# Nanobody mutations against a DUF1318 domain-containing protein

The target is a DUF1318 domain-containing protein from Gammaproteobacteria.

Target sequence: MSLRKVLTTALLATTLSLPVAAMSLNEAMSSLAQAKSAGLVGEMSNGYLGVVKNEGSASEIAQLINEARKKEYQALAKKNGITLNDIEKMAGQKAQEKTPAGQYININSTWKKK

Starting nanobody, numbered sequentially along the chain: QVQLQESGGGLVQAGGSLRLSCAASGGTDDIIRMAWFRQAPGKAREFAAGIDLMGLSPDYEDSVKGRFTISRDNAKNTMYLQMNSLKPEDTAVYYCAAIVDIDAWGGLKESDYNYWGKGTQVTVSS

Every structure and binding effect described here is a computational prediction, not a measurement.

## Leu53→Tyr and Leu108→Asp

Leu53→Tyr in CDR2 with Leu108→Asp in CDR3 scores level with the starting design, which remains the template. Position 53 gives up a backbone hydrogen bond to target Glu72, position 108 now only grazes target Lys98, and binder Leu56 stops packing against that same Glu72. These contacts appear dispensable.

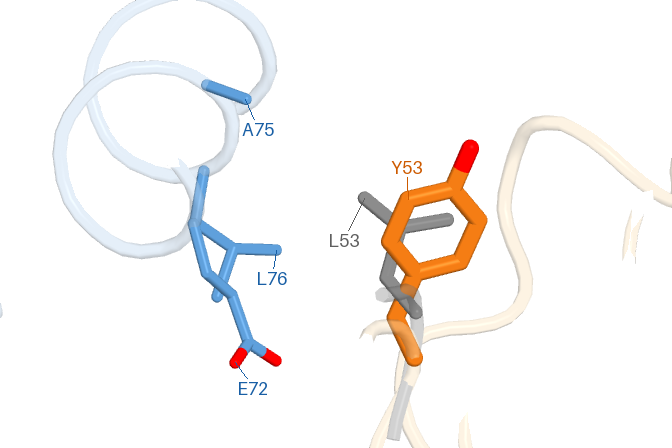
Leu53→Tyr, with the old side chain in gray, the new one in orange, and target Glu72, Ala75 and Leu76 in blue. Here and below, any dashes link polar atoms that lie close in one sampled model; some don't hold up in repeat predictions, and the text doesn't count them.

## Trp105→Asp

Trp105→Asp in CDR3 brings a large predicted loss. The tryptophan lies against target Tyr73, Leu76, Ile87 and Ala91 and makes a backbone hydrogen bond to Lys94. With aspartate, the binder has no reliable pose, probably because a small, charged side chain cannot cover this largely hydrophobic patch.

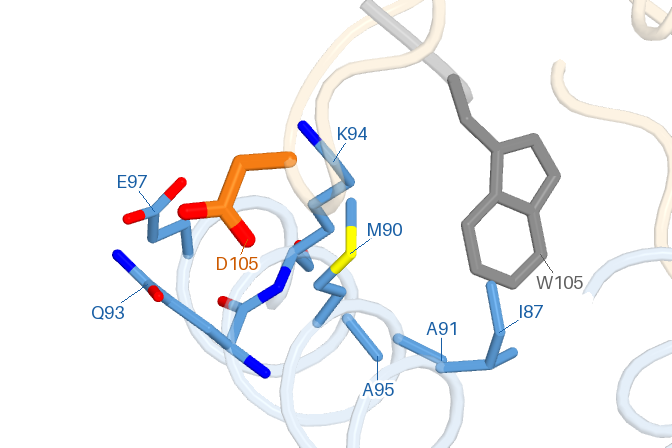
Trp105→Asp laid onto the template's pose, near target Ile87, Ala91 and Lys94.

## Leu56→Met and Trp105→Thr

This pair ranks far lower than the template. Binder Leu56, in CDR2, normally sits against target Met29, Ala68, Arg69 and Glu72, but the variant cannot be placed confidently. Methionine keeps leucine's nonpolar character while threonine removes a broad aromatic surface, so position 105 is the likelier cause, though neither mutation is isolated.

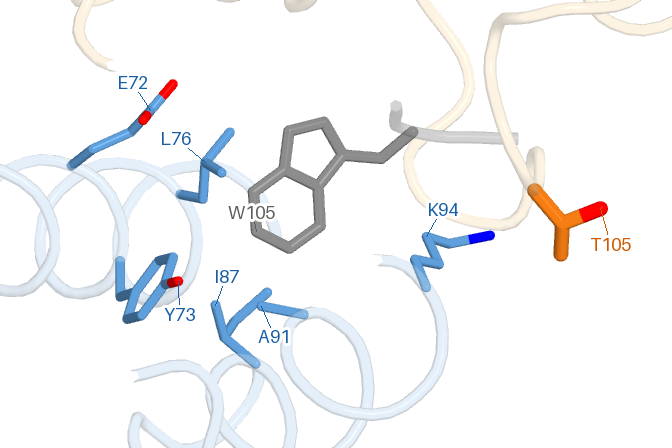
Trp105→Thr on the template's pose, with target Tyr73, Leu76 and Ile87.

## Ser57→Thr and Trp105→Thr

Pairing Trp105→Thr with Ser57→Thr also scores far below the template, and the pose is uncertain. Binder Ser57 only brushes target Met29, Leu32 and Arg69. Its added methyl group may matter, but the missing tryptophan ring is the common thread with the previous two variants.

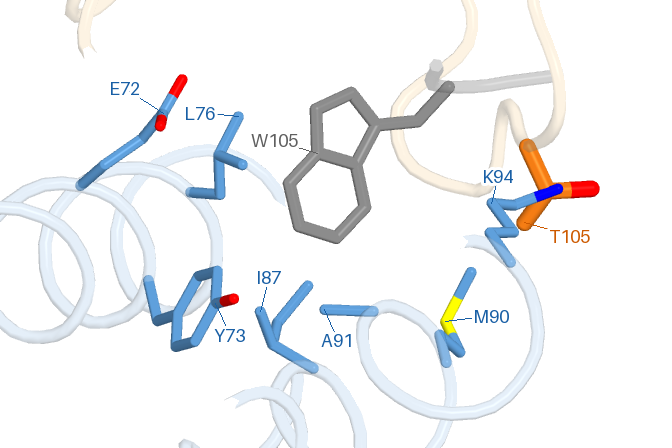
Trp105→Thr overlaid on the template's pose, among target Tyr73, Leu76, Met90 and Ala91.

## Met54→Glu

On its own, Met54→Glu in CDR2 causes a large predicted loss. The methionine rests along target Lys71 and Glu72, and no dependable pose emerges with glutamate. Binder Asp52 is already close to target Glu72, so another acid plausibly adds repulsion while removing nonpolar contact.

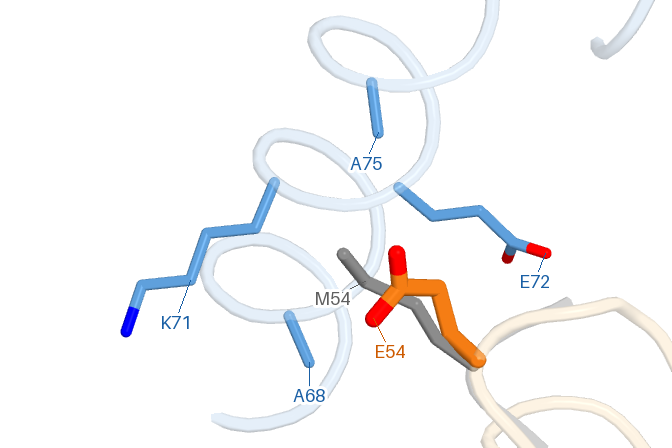
Met54→Glu set on the template's pose, beside target Lys71 and Glu72.

## Ile102→Asn and Asp103→Arg

These CDR3 mutations together rank far lower. In the template, Ile102 packs against target Asn80 and Ile87, while Asp103 lightly touches target Met90 and Lys94. The variant's placement is unclear. Lost hydrophobic contact or a new positive charge near the lysine could be responsible.

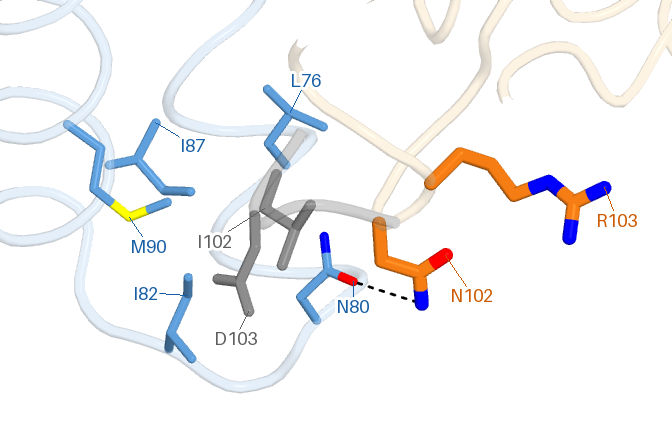
Ile102→Asn and Asp103→Arg, with target Asn80, Ile87 and Met90.

## Met54→His and Trp105→Asp

Met54→His with Trp105→Asp scores far below the template. It replaces the side chains facing target Lys71 and Glu72 and the patch around Leu76, leaving no trustworthy pose. Since Trp105→Asp alone is already very costly, this says little about histidine.

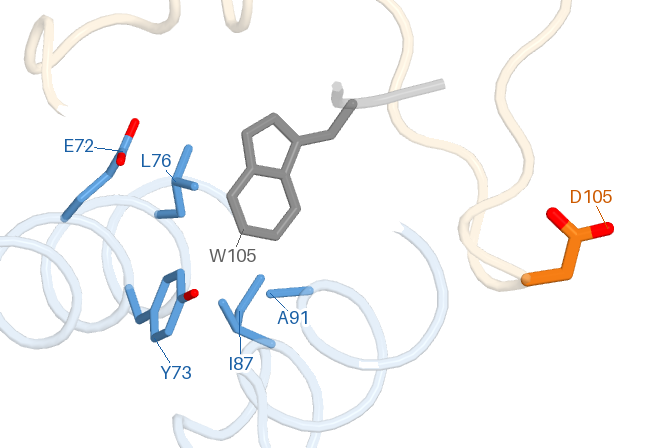
Trp105→Asp superposed on the template's pose, near target Tyr73, Leu76 and Ile87.

## Met54→Leu and Ser57→Tyr

A large predicted loss follows Met54→Leu with Ser57→Tyr, and the binder's position is unresolved. Branched leucine may fit target Lys71 and Glu72 less well than flexible methionine, or tyrosine may be too bulky near target Arg69. The pair cannot distinguish these explanations.

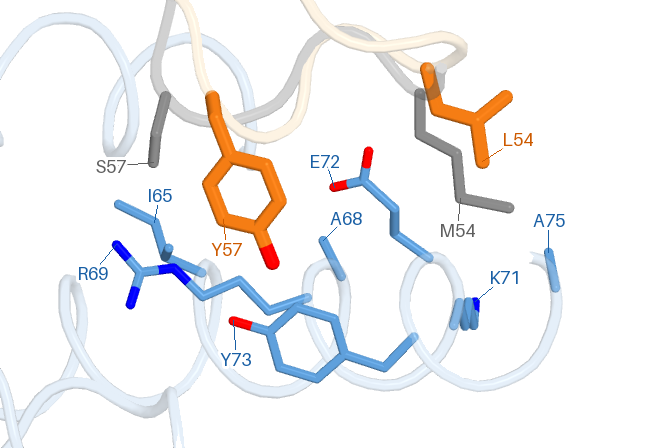
Ser57→Tyr and Met54→Leu on the template's pose, with target Arg69, Lys71 and Glu72.

## Met54→Asn and Leu108→Gln

This variant ranks lower, a clear loss though not a large one. Polar amides replace the methionine along target Lys71 and Glu72 and the leucine against target Lys98, and no firm pose results. Position 108 accepts aspartate in the first variant, which suggests that the methionine matters more.

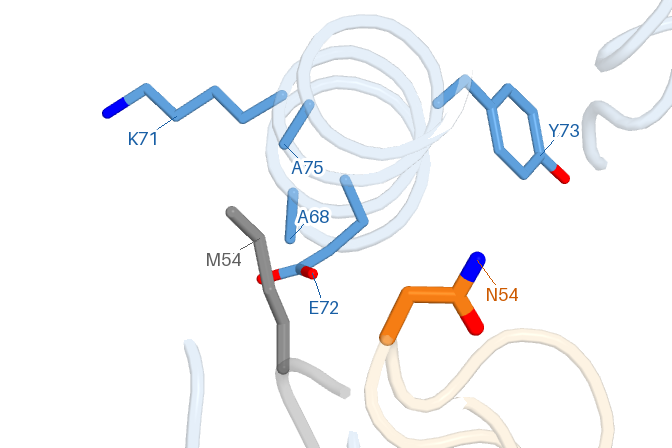
Met54→Asn beside target Ala68, Lys71 and Glu72.

## Leu56→Phe and Trp105→Glu

With Leu56→Phe and Trp105→Glu, the design scores far below the template and lacks a convincing pose. Glutamate presumably suits the hydrophobic patch around target Leu76 and Ile87 as poorly as aspartate does. Any effect of the larger phenylalanine near target Met29 cannot be separated out.

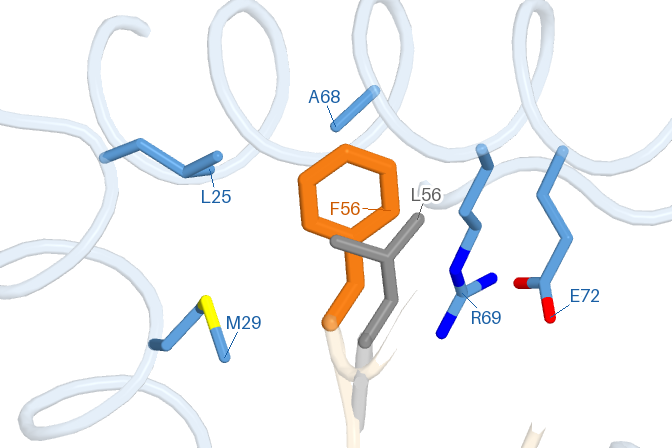
Leu56→Phe laid onto the template's pose, near target Met29, Ala68 and Arg69.

## Leu56→Arg and Asp59→Gln

The predicted loss from these CDR2 mutations is large, and the modelled complex is unreliable. Arginine brings positive charge to where leucine packs against target Met29 and Arg69. Glutamine removes the charge behind binder Asp59's salt bridge with target Lys98. Both may contribute.

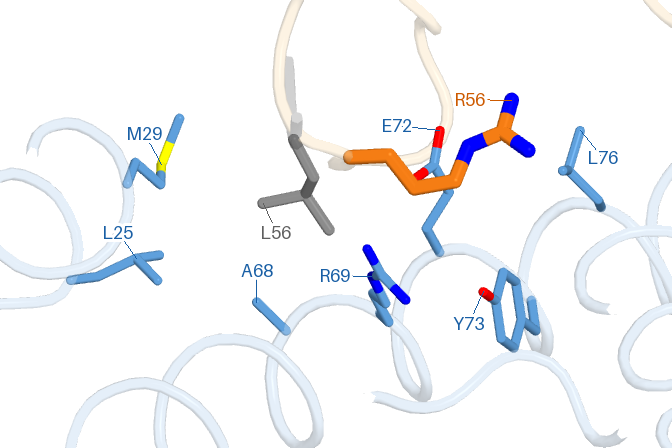
Leu56→Arg on the template's pose, with target Met29, Arg69 and Glu72.

## Leu53→Phe and Asp59→Leu

Leu53→Phe with Asp59→Leu ranks far lower, with no settled pose. Position 53, whose backbone bonds to target Glu72, tolerates an aromatic ring in the first variant. Suspicion therefore falls on position 59, where leucine cannot form the salt bridge to target Lys98, although that mutation is never tested alone.

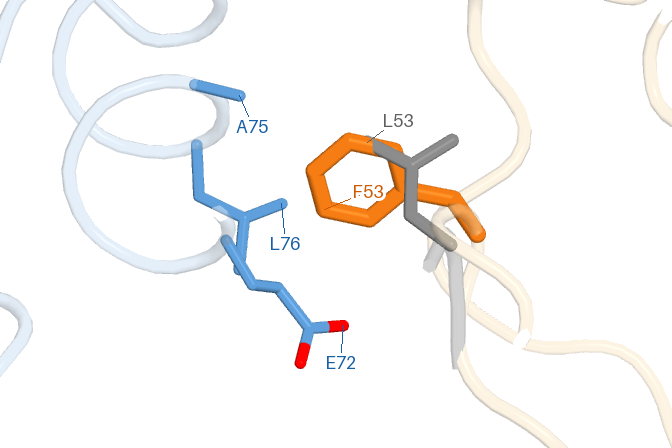
Leu53→Phe overlaid on the template's pose, beside target Glu72, Ala75 and Leu76.

## Asp30→Gly

Asp30→Gly in CDR1 gives a predicted gain and becomes the template. Its own contacts explain little: aspartate skims target Lys79, and glycine skims Leu76 and Lys79. The binder shifts, however, perhaps because glycine allows the loop more freedom.

Binder Asp52 leaves the like-charged target Glu72 and forms a salt bridge with Lys98, while binder Leu53 settles against target Glu72 and Tyr73. These changes seem to outweigh losing binder Asp29's backbone hydrogen bond to target Lys79 and binder Leu56's contact with target Ala68.

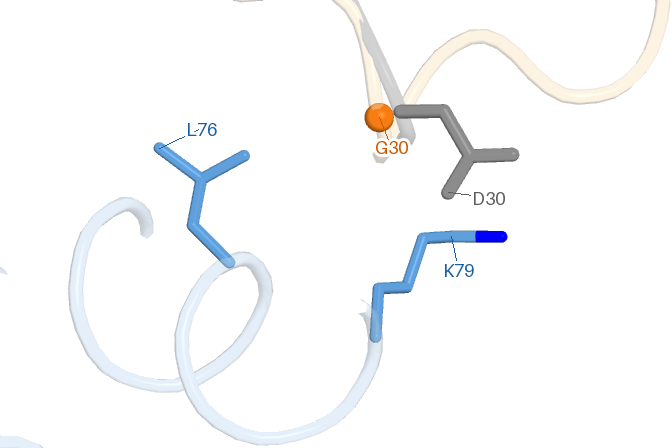
Asp30→Gly with the old binder laid onto the new pose, near target Leu76 and Lys79.

## Met54→Leu and Leu56→Glu

This pair scores far below the Gly30 template. In that template's shifted pose, Met54 packs against target Leu25, Met29 and Ala68 and makes a backbone hydrogen bond to Arg69, while binder Leu56 lies on target Lys94 and Ala95. The variant cannot be positioned reliably. Altered shape at 54 or a partly buried charge at 56 may disrupt the packing.

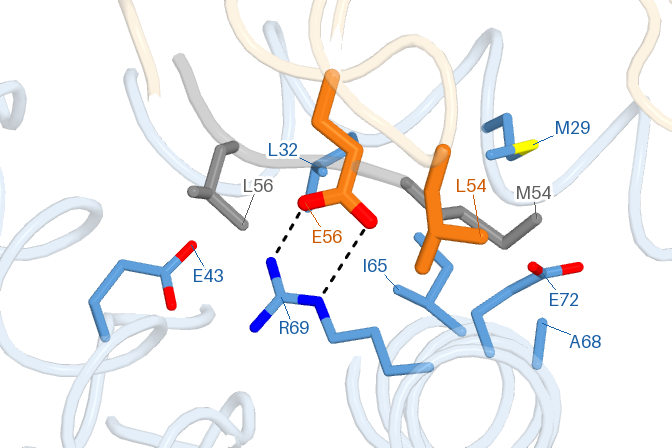
Met54→Leu and Leu56→Glu, with target Met29, Ala68 and Arg69.

## Asp29→Gln and Leu56→Lys

Combining Asp29→Gln and Leu56→Lys produces a large predicted loss and a doubtful pose. Glutamine cannot keep the salt bridge that binder Asp29 now makes with target Lys79, and the new lysine puts a like charge near target Lys94. Every variant with a charge at 56 fares poorly, though each carries a second mutation.

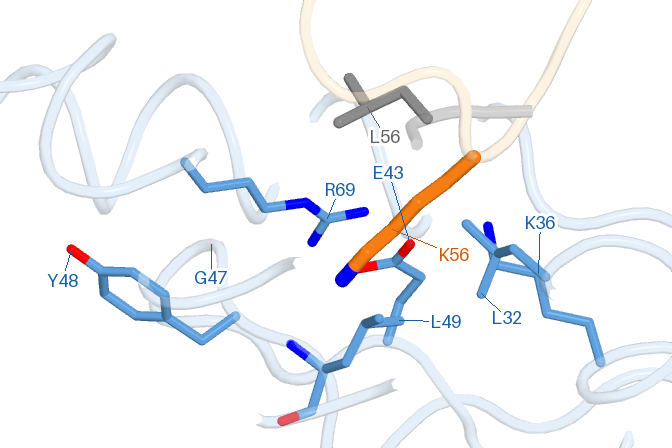
Leu56→Lys set on the template's pose, near target Leu32, Lys36 and Arg69.

## Ser57→Thr and Asp103→Gly

Ser57→Thr with Asp103→Gly ranks far lower. The binder moves, and position 57 trades contact with target Lys98 for packing on Leu32 and a hydrogen bond to Arg69. Binder Met54 and Leu56 gain contacts, but Leu53 comes away from target Glu72, Tyr73 and Leu76, which may be the greater cost. Position 103 has no stable contact before or after, so its role is unclear.

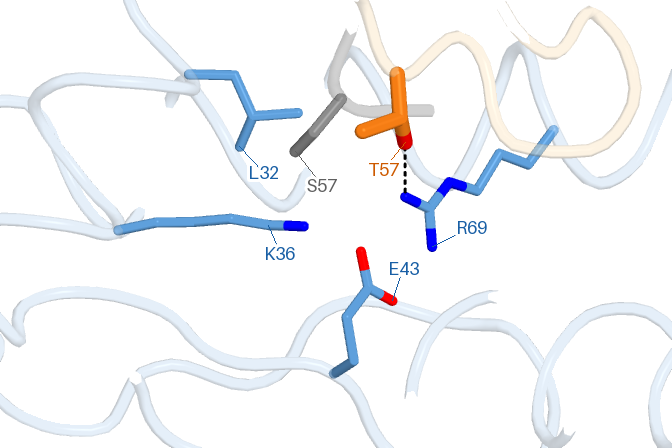
Ser57→Thr with the old binder on the new pose, beside target Leu32 and Arg69.

## Gly55→Gln and Pro58→Leu

These CDR2 mutations score above the template, and both are carried forward. Binder Gly55 offers only backbone hydrogen bonds, to target Lys36 and Arg69. Glutamine keeps the bond to Arg69, packs against that residue and hydrogen-bonds to the backbone of target Ala91. Binder Leu58 reaches target Met29, whereas proline has no lasting contact.

The pose shifts again, bringing binder Ile51 and Leu56 onto target Met29 and binder Met54 onto target Leu76. This nonpolar packing may compensate for losing binder Asp52's salt bridge and binder Leu53's contacts with target Glu72 and Tyr73. Neither mutation can be credited alone.

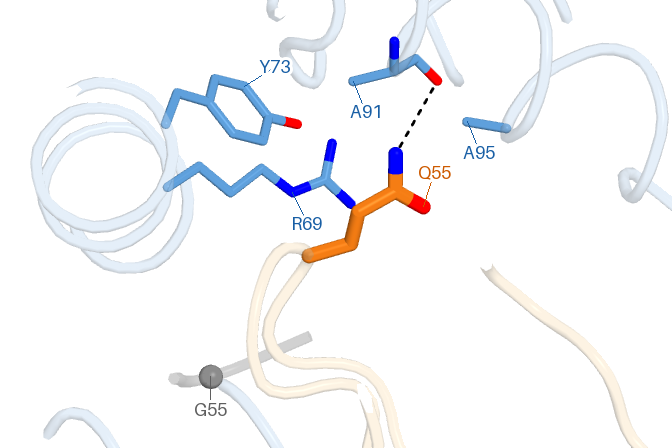
Gly55→Gln with the old binder laid onto the new pose, near target Arg69 and Ala91.

## Gln55→Leu and Asp103→Tyr

Gln55→Leu with Asp103→Tyr ranks higher and becomes the template. Leucine gives up the hydrogen bond to target Ala91, retains the backbone bond to Arg69, and packs against Arg69, Ala91, Lys94 and Ala95. Alanines and the carbon stems of long basic residues plausibly suit a nonpolar partner. Binder Tyr103 rests on target Met90, where aspartate has no steady partner.

Elsewhere, binder Asp52 forms salt bridges with target Lys94 and Lys98, binder Met54 exchanges target Glu72 for Ala91, and binder Trp105 leaves target Tyr73 and Ala91. The predicted gain belongs to the pair.

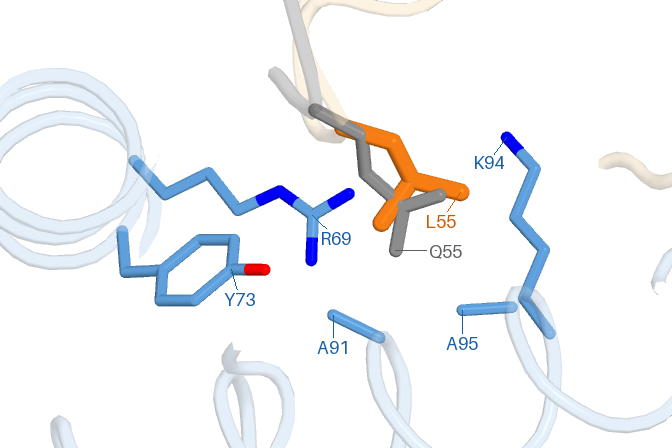
Gln55→Leu among target Arg69, Ala91, Lys94 and Ala95.

## The resulting design and what the predictions favor

The best design carries Asp30→Gly, Gly55→Leu, Pro58→Leu and Asp103→Tyr. It ranks far higher than the start, and its interface is predicted with confidence.

Final sequence: QVQLQESGGGLVQAGGSLRLSCAASGGTDGIIRMAWFRQAPGKAREFAAGIDLMLLSLDYEDSVKGRFTISRDNAKNTMYLQMNSLKPEDTAVYYCAAIVDIYAWGGLKESDYNYWGKGTQVTVSS

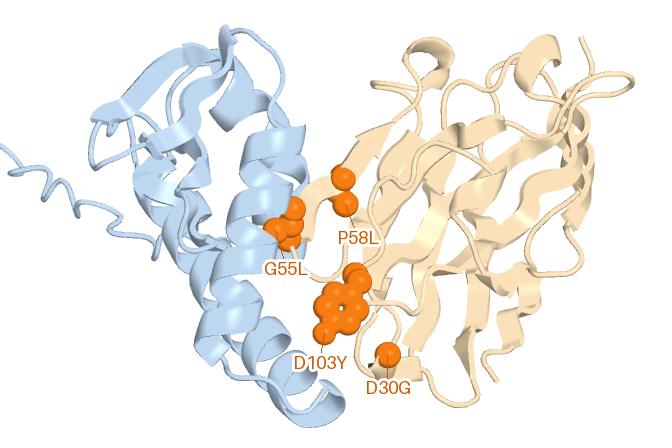
The final complex, with the target in pale blue, the binder in pale orange, and side chains that differ from the start as orange spheres.

The predictions favor a hydrophobic CDR2 spread across the target's helices. Binder Ile51, Leu56 and Leu58 gather around target Met29, binder Met54 meets target Leu76 and Ala91, and binder Leu55 reaches from target Arg69 to Ala95. CDR3 supplies bulky side chains: Ile102 against target Leu76 and Asn80, Tyr103 against target Met90, and Trp105 against target Gln93 and Lys94.

They also favor glycine at binder position 30 and acids facing the target's lysines, with binder Asp29 at Lys79 and binder Asp52 at Lys94 and Lys98. Binder Arg33 remains a like charge near target Lys98.

The clearest things to avoid are acids in place of binder Trp105 or Met54. Paired mutations also argue, less directly, against threonine at 105, charge at 56, larger side chains at 57 and, in the starting pose, removing the acid at 59.